Substitutions in a nanobody modelled against a NIPSNAP domain

An arginine on a target helix stood out in this site, with an acidic, a basic and an aromatic side chain of the starting nanobody gathered around it. The target was a NIPSNAP domain-containing protein from unclassified Deltaproteobacteria, possibly a single domain of it. All structures and binding effects here were model predictions, and experiments might show otherwise.

Target sequence: MIQFTRRVALRDASLLPRAKAVAYELNRHLANTHKIKVHVGTPVDGSSSSMVWLFDAPSFDGLEDLNERLLQDQDYWALIEKNRDLWVSGPKRDGIVNLINR

Starting nanobody (VHH) sequence: QVQLQESGGGLVQPGGSLRLSCAASGSTSRLSSWGWYRQTPGNQRELVATINPLGTPNYADSLKGRFTISRENAENTVYLQMNSLKPEDTAIYYCKYEKYYVGPYFEDYWGQGTQVTVSS

Predicted structure:
């Protein structure tokens, strides 16, 4: 099991309520259409307007399969593009780990 | 990393046409969007056109019908066909490349720009 994490910055703190609503809609779409469970949160440290995306995949092959499905998913890209004004791009750092079962 | 190289700019008379190109190299992805932006001295960059991973274009309202954006995935290249050029189209044109991941996160990359001058 691989966990993927990514931090996403908001263009402005006042956008957080709208960003949360978009995150719920996006997660519902991914769950319903692709059977992918994605978790979204905000940092507890209260640093700024950012959100953290957490996503578990059974393997790297499962991640690549999702990418191929997204290239065919018009509704997904419509939602992303409609809400592009929420986010700031930045240097990306993925957190990718093998989950250890005990 | 992704490196961008624009080409196709230059001097053209009013009513003329130019085709801008931007090629990406390095760690590219099909989960990508492209954009063309332009900037005149003393002003902020303004959006001209974008094209998403599915090939769906979007245009600034003032430019619809004169400019066409397209992408060639096999060559990691985006194009901007500019027709019926006017002096007010004179600007530095910048290519933007957005690499997407699951969720709304993206990395963006900018080219160095190519000058387009429309003058009689």

Residues were numbered sequentially along each chain, without an antibody numbering scheme. The binder's CDR1 and CDR2 lay against a helical face around target L71 and W77. Its CDR3 ran past the arginine, target R84, to the target's strands and its loop from W87 to K92. Each candidate was made from, and compared with, the best design so far, called the template. Substitutions always refer to the binder.

1. Y100->R + Y105->D + D108->S altered CDR3. Binder Y100 had rested on target W77 and I80 and hydrogen-bonded to R84. Binder Y105 had touched target R6, V8 and K92 and bonded to the backbone from G90 to K92, while binder D108 had bonded to target S89. The predicted binding outlook was strongly negative. No reliable placement emerged. Losing both aromatic rings may have been costly, but the individual effects could not be separated.

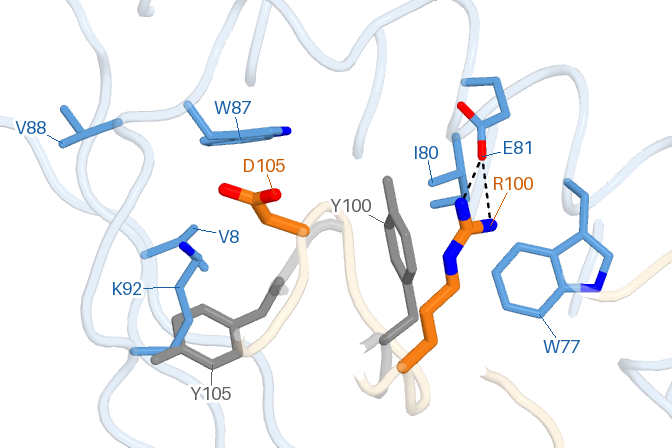
Y105->D and Y100->R near target V8, W77, I80 and K92, with old side chains in gray, new ones in orange and target residues in blue. Each close-up shows one of several predicted models, with close polar atoms joined by dashes; the text goes by what most predictions agree on, which may be fewer bonds.

2. F106->I replaced a CDR3 ring that lay against target S89. In the model, this form performed worse against the target than the template. Its position on the target was uncertain, so new contacts could not be assigned. A shorter, branched side chain may have covered this loop less well than a flat ring.

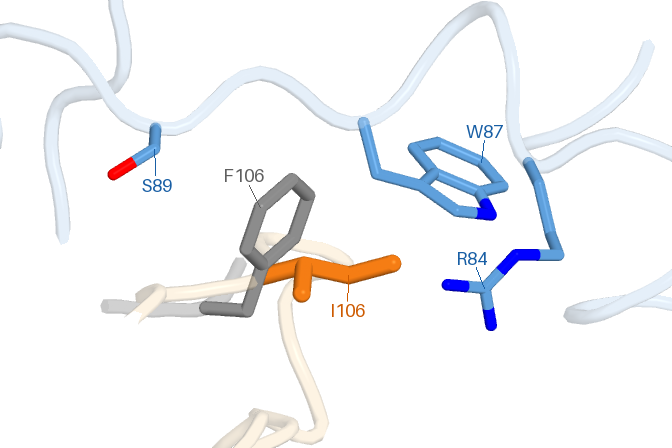
F106->I beside target R84, W87 and S89.

3. D108->V exchanged the CDR3 aspartate that touched and hydrogen-bonded to target S89. The variant was predicted to bind better and became the template. Valine kept the contact without the bond, suggesting that the bond was dispensable. Elsewhere, binder P104 reached target V8 and binder F106 reached target R84, while binder Y105 left target R6. This resettling of CDR3 may have mattered more than the valine's own contact.

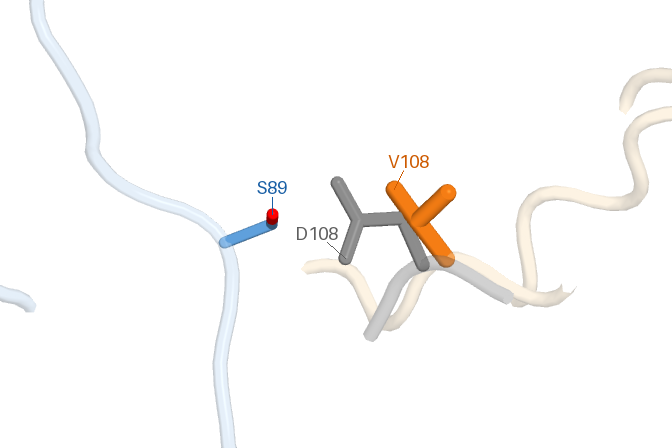
D108->V beside target S89.

4. Y100->W enlarged the ring that rested on target W77 and I80 and bonded to R84. Affinity was estimated to be lower than that of the template. Tryptophan touched all of these residues but made no hydrogen bond to the arginine. Binder L31 also lost target N67, binder F106 lost target R84, and binder Y105 lost its bond to target P91. Extra bulk apparently could not replace the tyrosine hydroxyl and may have disturbed the surrounding fit.

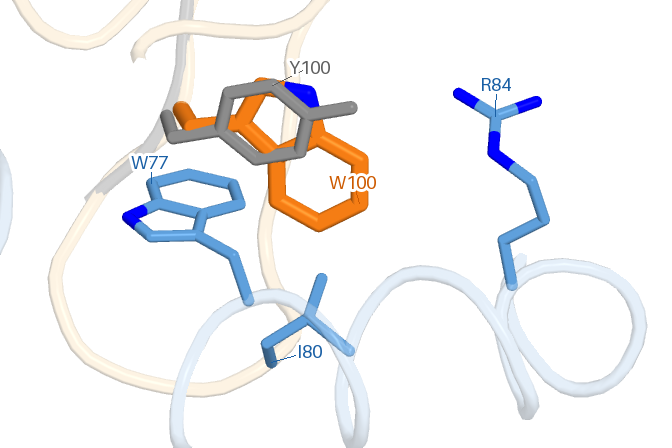
Y100->W among target W77, I80 and R84.

5. E98->D shortened the CDR3 acid that formed a salt bridge with target R84. The computed outlook for binding was strongly negative, and the complex could not be modelled with confidence. Since the charge was unchanged, the likely problem was reach: aspartate holds its carboxylate one methylene closer to the backbone.

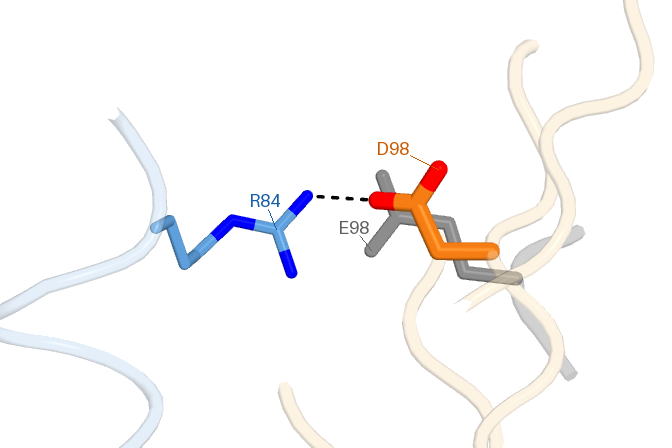
E98->D facing target R84.

6. L31->I + K96->Y + F106->N spanned CDR1 and CDR3. Binder L31 had touched target N67, L71 and W77, binder K96 had sat near the like charge of target R84, and binder F106 had touched target R84 and S89. This form was predicted to perform far worse than the template. It had no dependable binding geometry. Any relief of charge repulsion may have been outweighed by the altered hydrophobic contacts at the other two positions.

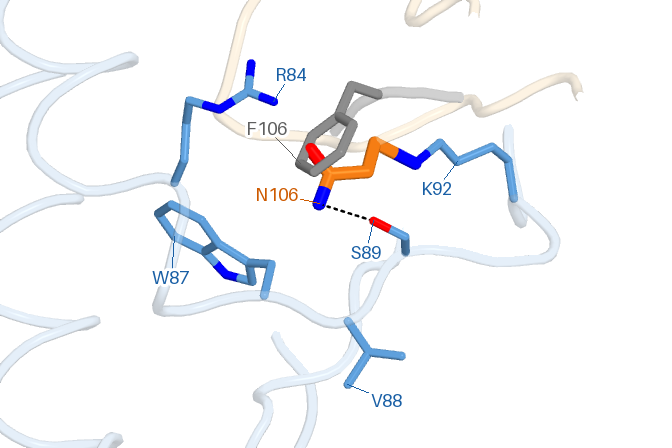
F106->N near target R84, W87, S89 and K92.

7. F106->W enlarged the ring lying against target R84 and S89. The variant bound better in the model and was carried forward. Tryptophan kept those contacts and added target W87, and its backbone hydrogen-bonded to that of target G90. Binder Y105 regained target R6, while binder P104 lost target V8. Considered alongside the isoleucine result, this suggested that a broad aromatic face suited the surface between the arginine and the loop.

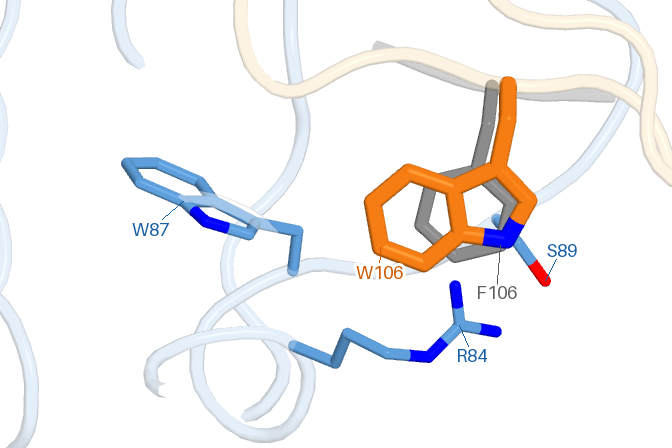
F106->W beside target R84, W87 and S89.

8. V102->I lengthened a CDR3 residue that touched target L66 and bonded through its backbone to target R6. Estimated affinity was close to that of the template, which was retained. Isoleucine preserved both interactions and also reached target F55. This hydrophobic spot seemed to have room for another carbon without rewarding it.

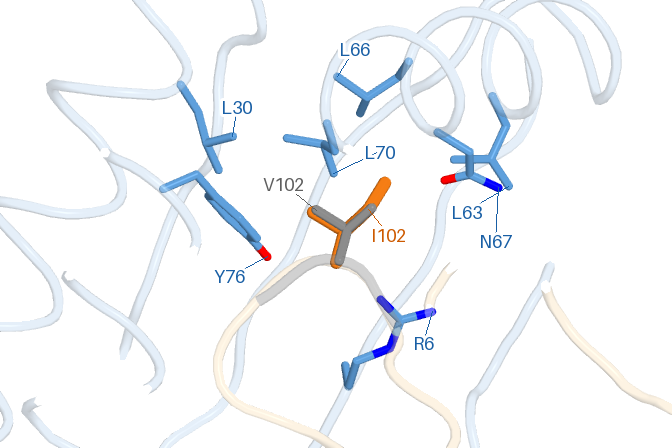
V102->I near target R6, L63, L66 and L70.

9. L54->A trimmed a CDR2 leucine that spread over target L71, Q72, Q74 and W77. The modelled binding outlook was negative. Alanine touched only target Q74. The smaller side chain presumably left part of the helical face uncovered, including the nonpolar surfaces of target L71 and W77.

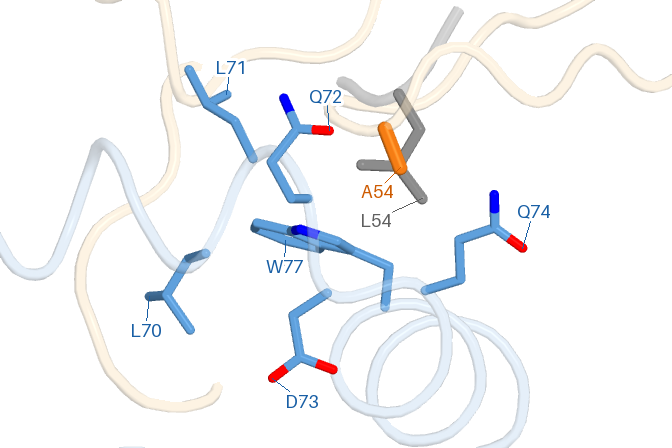
L54->A near target L71, Q72, Q74 and W77.

10. V102->I + G103->E + P104->S rewrote the middle of CDR3. Binder V102 had contacted target L66 and R6, the backbone of binder G103 had bonded to target Y76, and binder P104 had rested on target W53 and W87. Predicted performance fell far below that of the template, and no trustworthy arrangement was found. Because V102->I alone had been neutral, suspicion fell on the other two substitutions. Glycine and proline probably shaped the loop, and polar replacements may have suited its hydrophobic surroundings poorly.

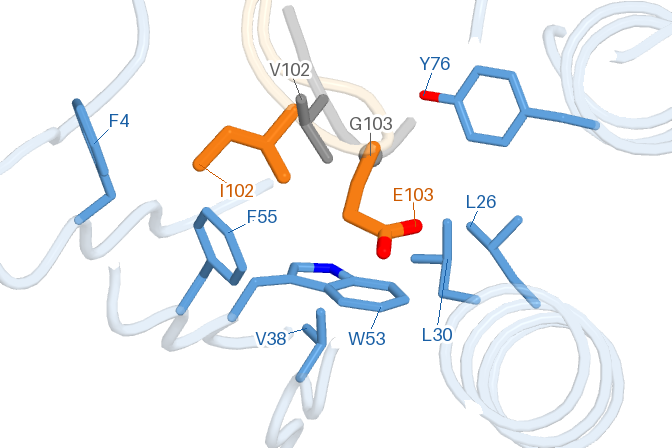
V102->I and G103->E near target L26, W53, F55 and Y76.

11. E98->H put an imidazole in place of the carboxylate paired with target R84. The variant was expected to bind far worse. The model could not settle on its position. Histidine cannot form that salt bridge, and together with the aspartate result this suggested a need for both the charge and the length of glutamate.

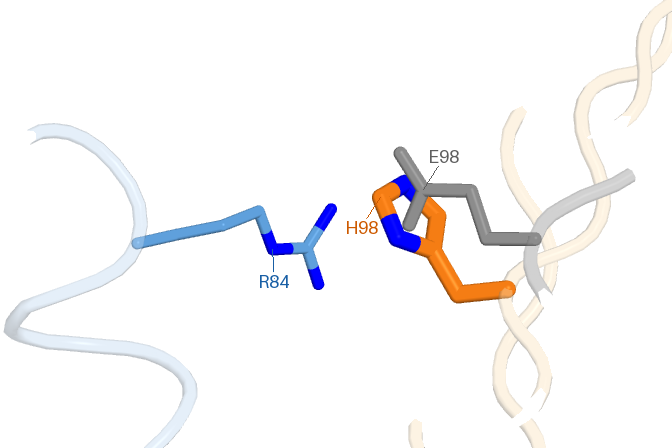
E98->H facing target R84.

12. Y100->L replaced the tyrosine that, in this template, touched target W77 and bonded to R84. Affinity was estimated to be far lower than that of the template, and the docked arrangement was unreliable. Leucine offered neither a ring nor a hydroxyl, so hydrophobicity alone appeared insufficient here.

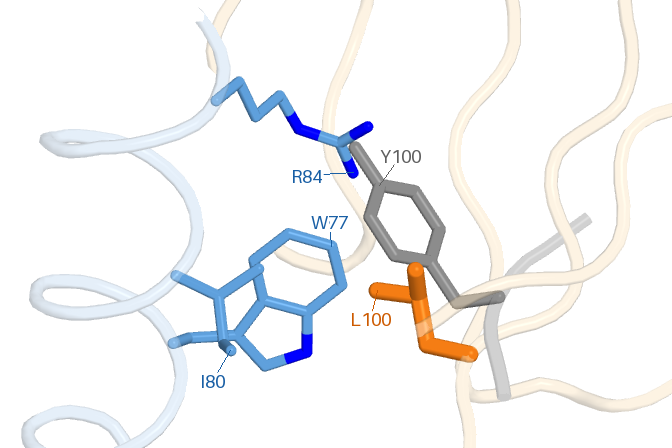
Y100->L among target W77, I80 and R84.

13. N52->W + P53->W + Y105->E changed CDR2 and CDR3. Binder N52 had bonded to target E81, and binder P53 had rested on target W77. Binder Y105 had touched target R6, V8 and K92 and bonded to the backbone of G90 and K92. The predicted outlook for binding was strongly negative. No convincing complex resulted. Adjacent tryptophans may have crowded CDR2 against the helix, although no substitution was isolated.

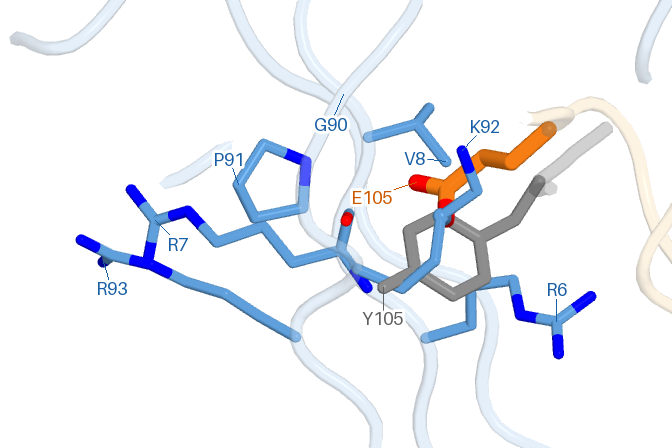
Y105->E near target R6, V8, G90 and K92.

14. R30->K + L31->V + N52->E changed CDR1 and CDR2. Binder R30 had formed a salt bridge with target E68 and touched L71, binder L31 had contacted target N67, L70, L71 and W77, and binder N52 had bonded to target E81. In the computation, this form performed far worse than the template. Its contacts could not be established. Reduced hydrophobic coverage and an acid placed beside target E81 were both plausible causes.

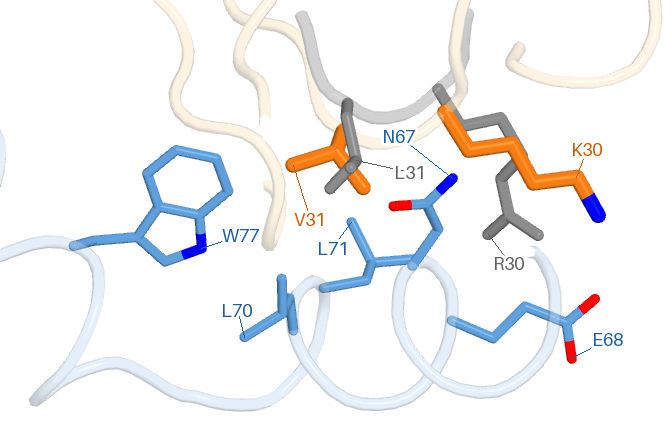
L31->V and R30->K near target N67, E68, L71 and W77.

15. L31->I changed only the branching of the CDR1 residue seated among target N67, L70, L71 and W77. The variant was predicted to bind far worse, with no well-defined position on the target. Size and hydrophobicity were conserved, so shape probably mattered. Isoleucine and valine both branch next to the backbone, and this may have contributed to the results of candidates 6 and 14.

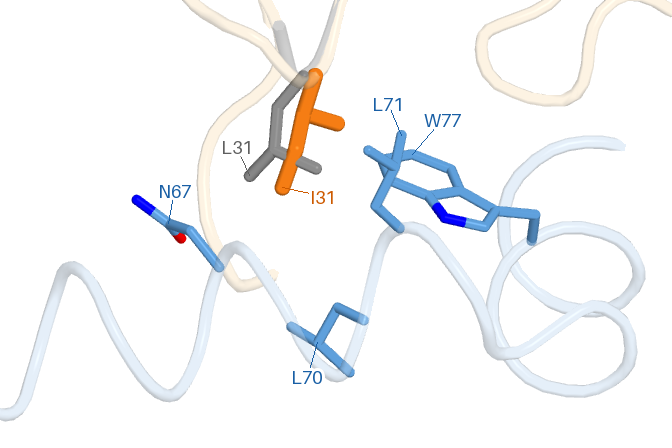
L31->I among target N67, L70, L71 and W77.

16. Y100->R, this time alone, replaced the tyrosine between target W77 and R84. Estimated affinity was far below that of the template. The binder could not be placed reliably. The substitution removed the ring and hydroxyl and would have brought a positive charge near target R84, where repulsion was likely. It may also have been enough to account for candidate 1.

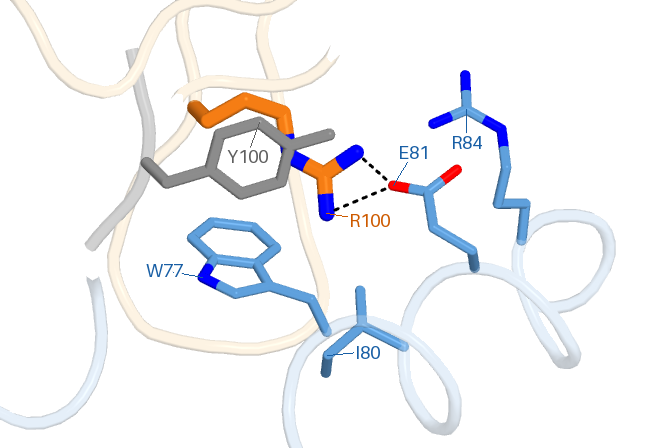
Y100->R near target W77, I80, E81 and R84.

17. L54->A + Y105->S + V108->E changed CDR2 and CDR3. Binder L54 had covered target L71, Q72, Q74 and W77. Binder Y105 had touched target R6, V8 and K92 and bonded to the loop backbone, whereas binder V108 had only grazed target S89. The predicted binding outlook was positive, and this candidate became the template. Alanine kept only target Q74 and serine only target R6, but glutamate touched target S89 and formed a salt bridge with R84. Reach beyond that of the original aspartate offered a plausible explanation, especially as L54->A alone had been unfavorable. Neither CDR3 substitution was isolated, however, so the credit belonged to the combination.

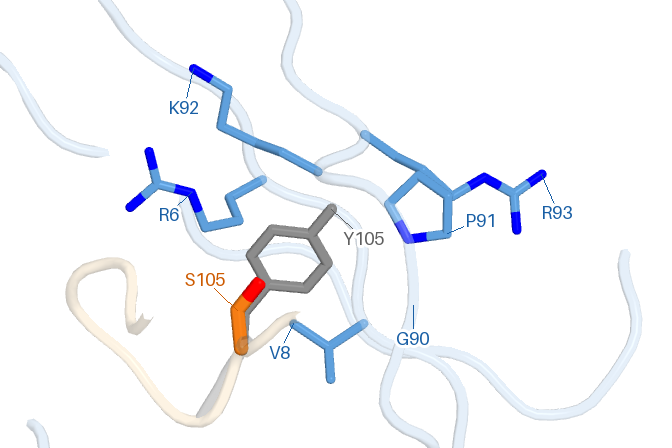
Y105->S near target R6, V8, G90 and K92.

18. E107->D shortened a CDR3 acid that touched target P91 and hydrogen-bonded to the backbone of K92. This form was modelled as performing far worse than the template. Aspartate kept the proline contact but lost the bond. Binder Y101 also left target K92, and binder V102 lost its backbone bond to target R6. Binder V102 newly touched target F55 and binder S105 bonded to target R6, apparently without compensating. The longer acid probably helped hold CDR3 in register.

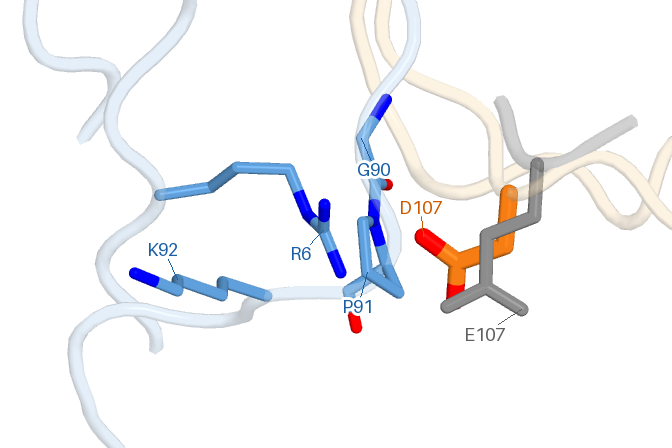
E107->D near target R6, G90, P91 and K92.

19. Y101->G removed a CDR3 ring that lay against target R6 and K92. The variant was predicted to bind far worse. Glycine made only marginal contact with target R6. Binder V102 lost target L66, and binder S105 shifted from target R6 to V8. The ring had probably covered the long basic side chains, and glycine's flexibility may also have loosened the loop.

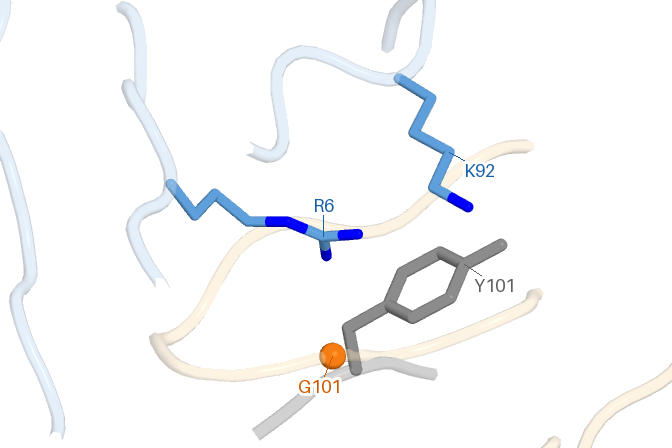
Y101->G beside target R6 and K92.

The best design overall was candidate 17, which differed from the start by L54->A + Y105->S + F106->W + D108->E. It was predicted to bind far better than the starting nanobody, and its interface was modelled with confidence.

Final sequence: QVQLQESGGGLVQPGGSLRLSCAASGSTSRLSSWGWYRQTPGNQRELVATINPAGTPNYADSLKGRFTISRENAENTVYLQMNSLKPEDTAIYYCKYEKYYVGPSWEEYWGQGTQVTVSS

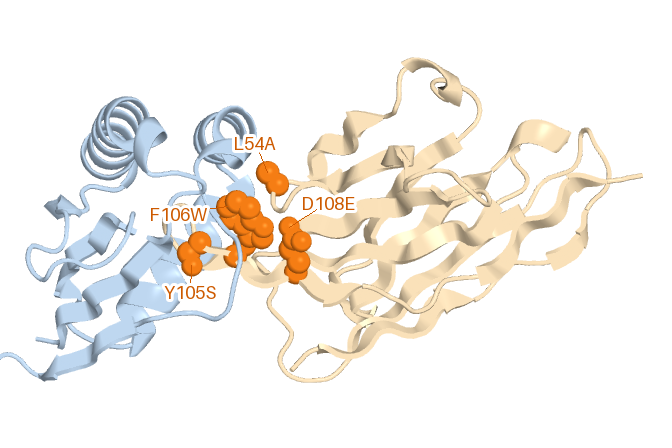
The whole final complex, with the target in pale blue, the binder in pale orange and the side chains that differ from the start as orange spheres.

The predictions favored a binder organized around target R84. They called for glutamate at binder position 98, tyrosine at 100 to meet both target W77 and R84, and tryptophan at 106 to span target R84, W87 and S89. Glutamate at 108 added a further salt bridge, though it was assessed only in combination. Toward the target's strands and loop, the model preferred a ring at binder position 101 against target R6 and K92, and glutamate at 107 to reach the K92 backbone. Valine or isoleucine served at 102, and the glycine and proline at 103 and 104 seemed best retained.

On the helical face, the predictions favored leucine at binder position 31 against target L71 and W77. Binder R30 and N52 complemented target E68 and E81, but neither was varied alone. Small residues at binder positions 54 and 105 were accommodated in the final combination, although trimming 54 by itself was unfavorable. The changes to avoid, according to the model, were shortening the acids at 98 and 107, removing the rings at 100, 101 and 106, losing the hydroxyl or adding a positive charge at 100, and branching next to the backbone at 31.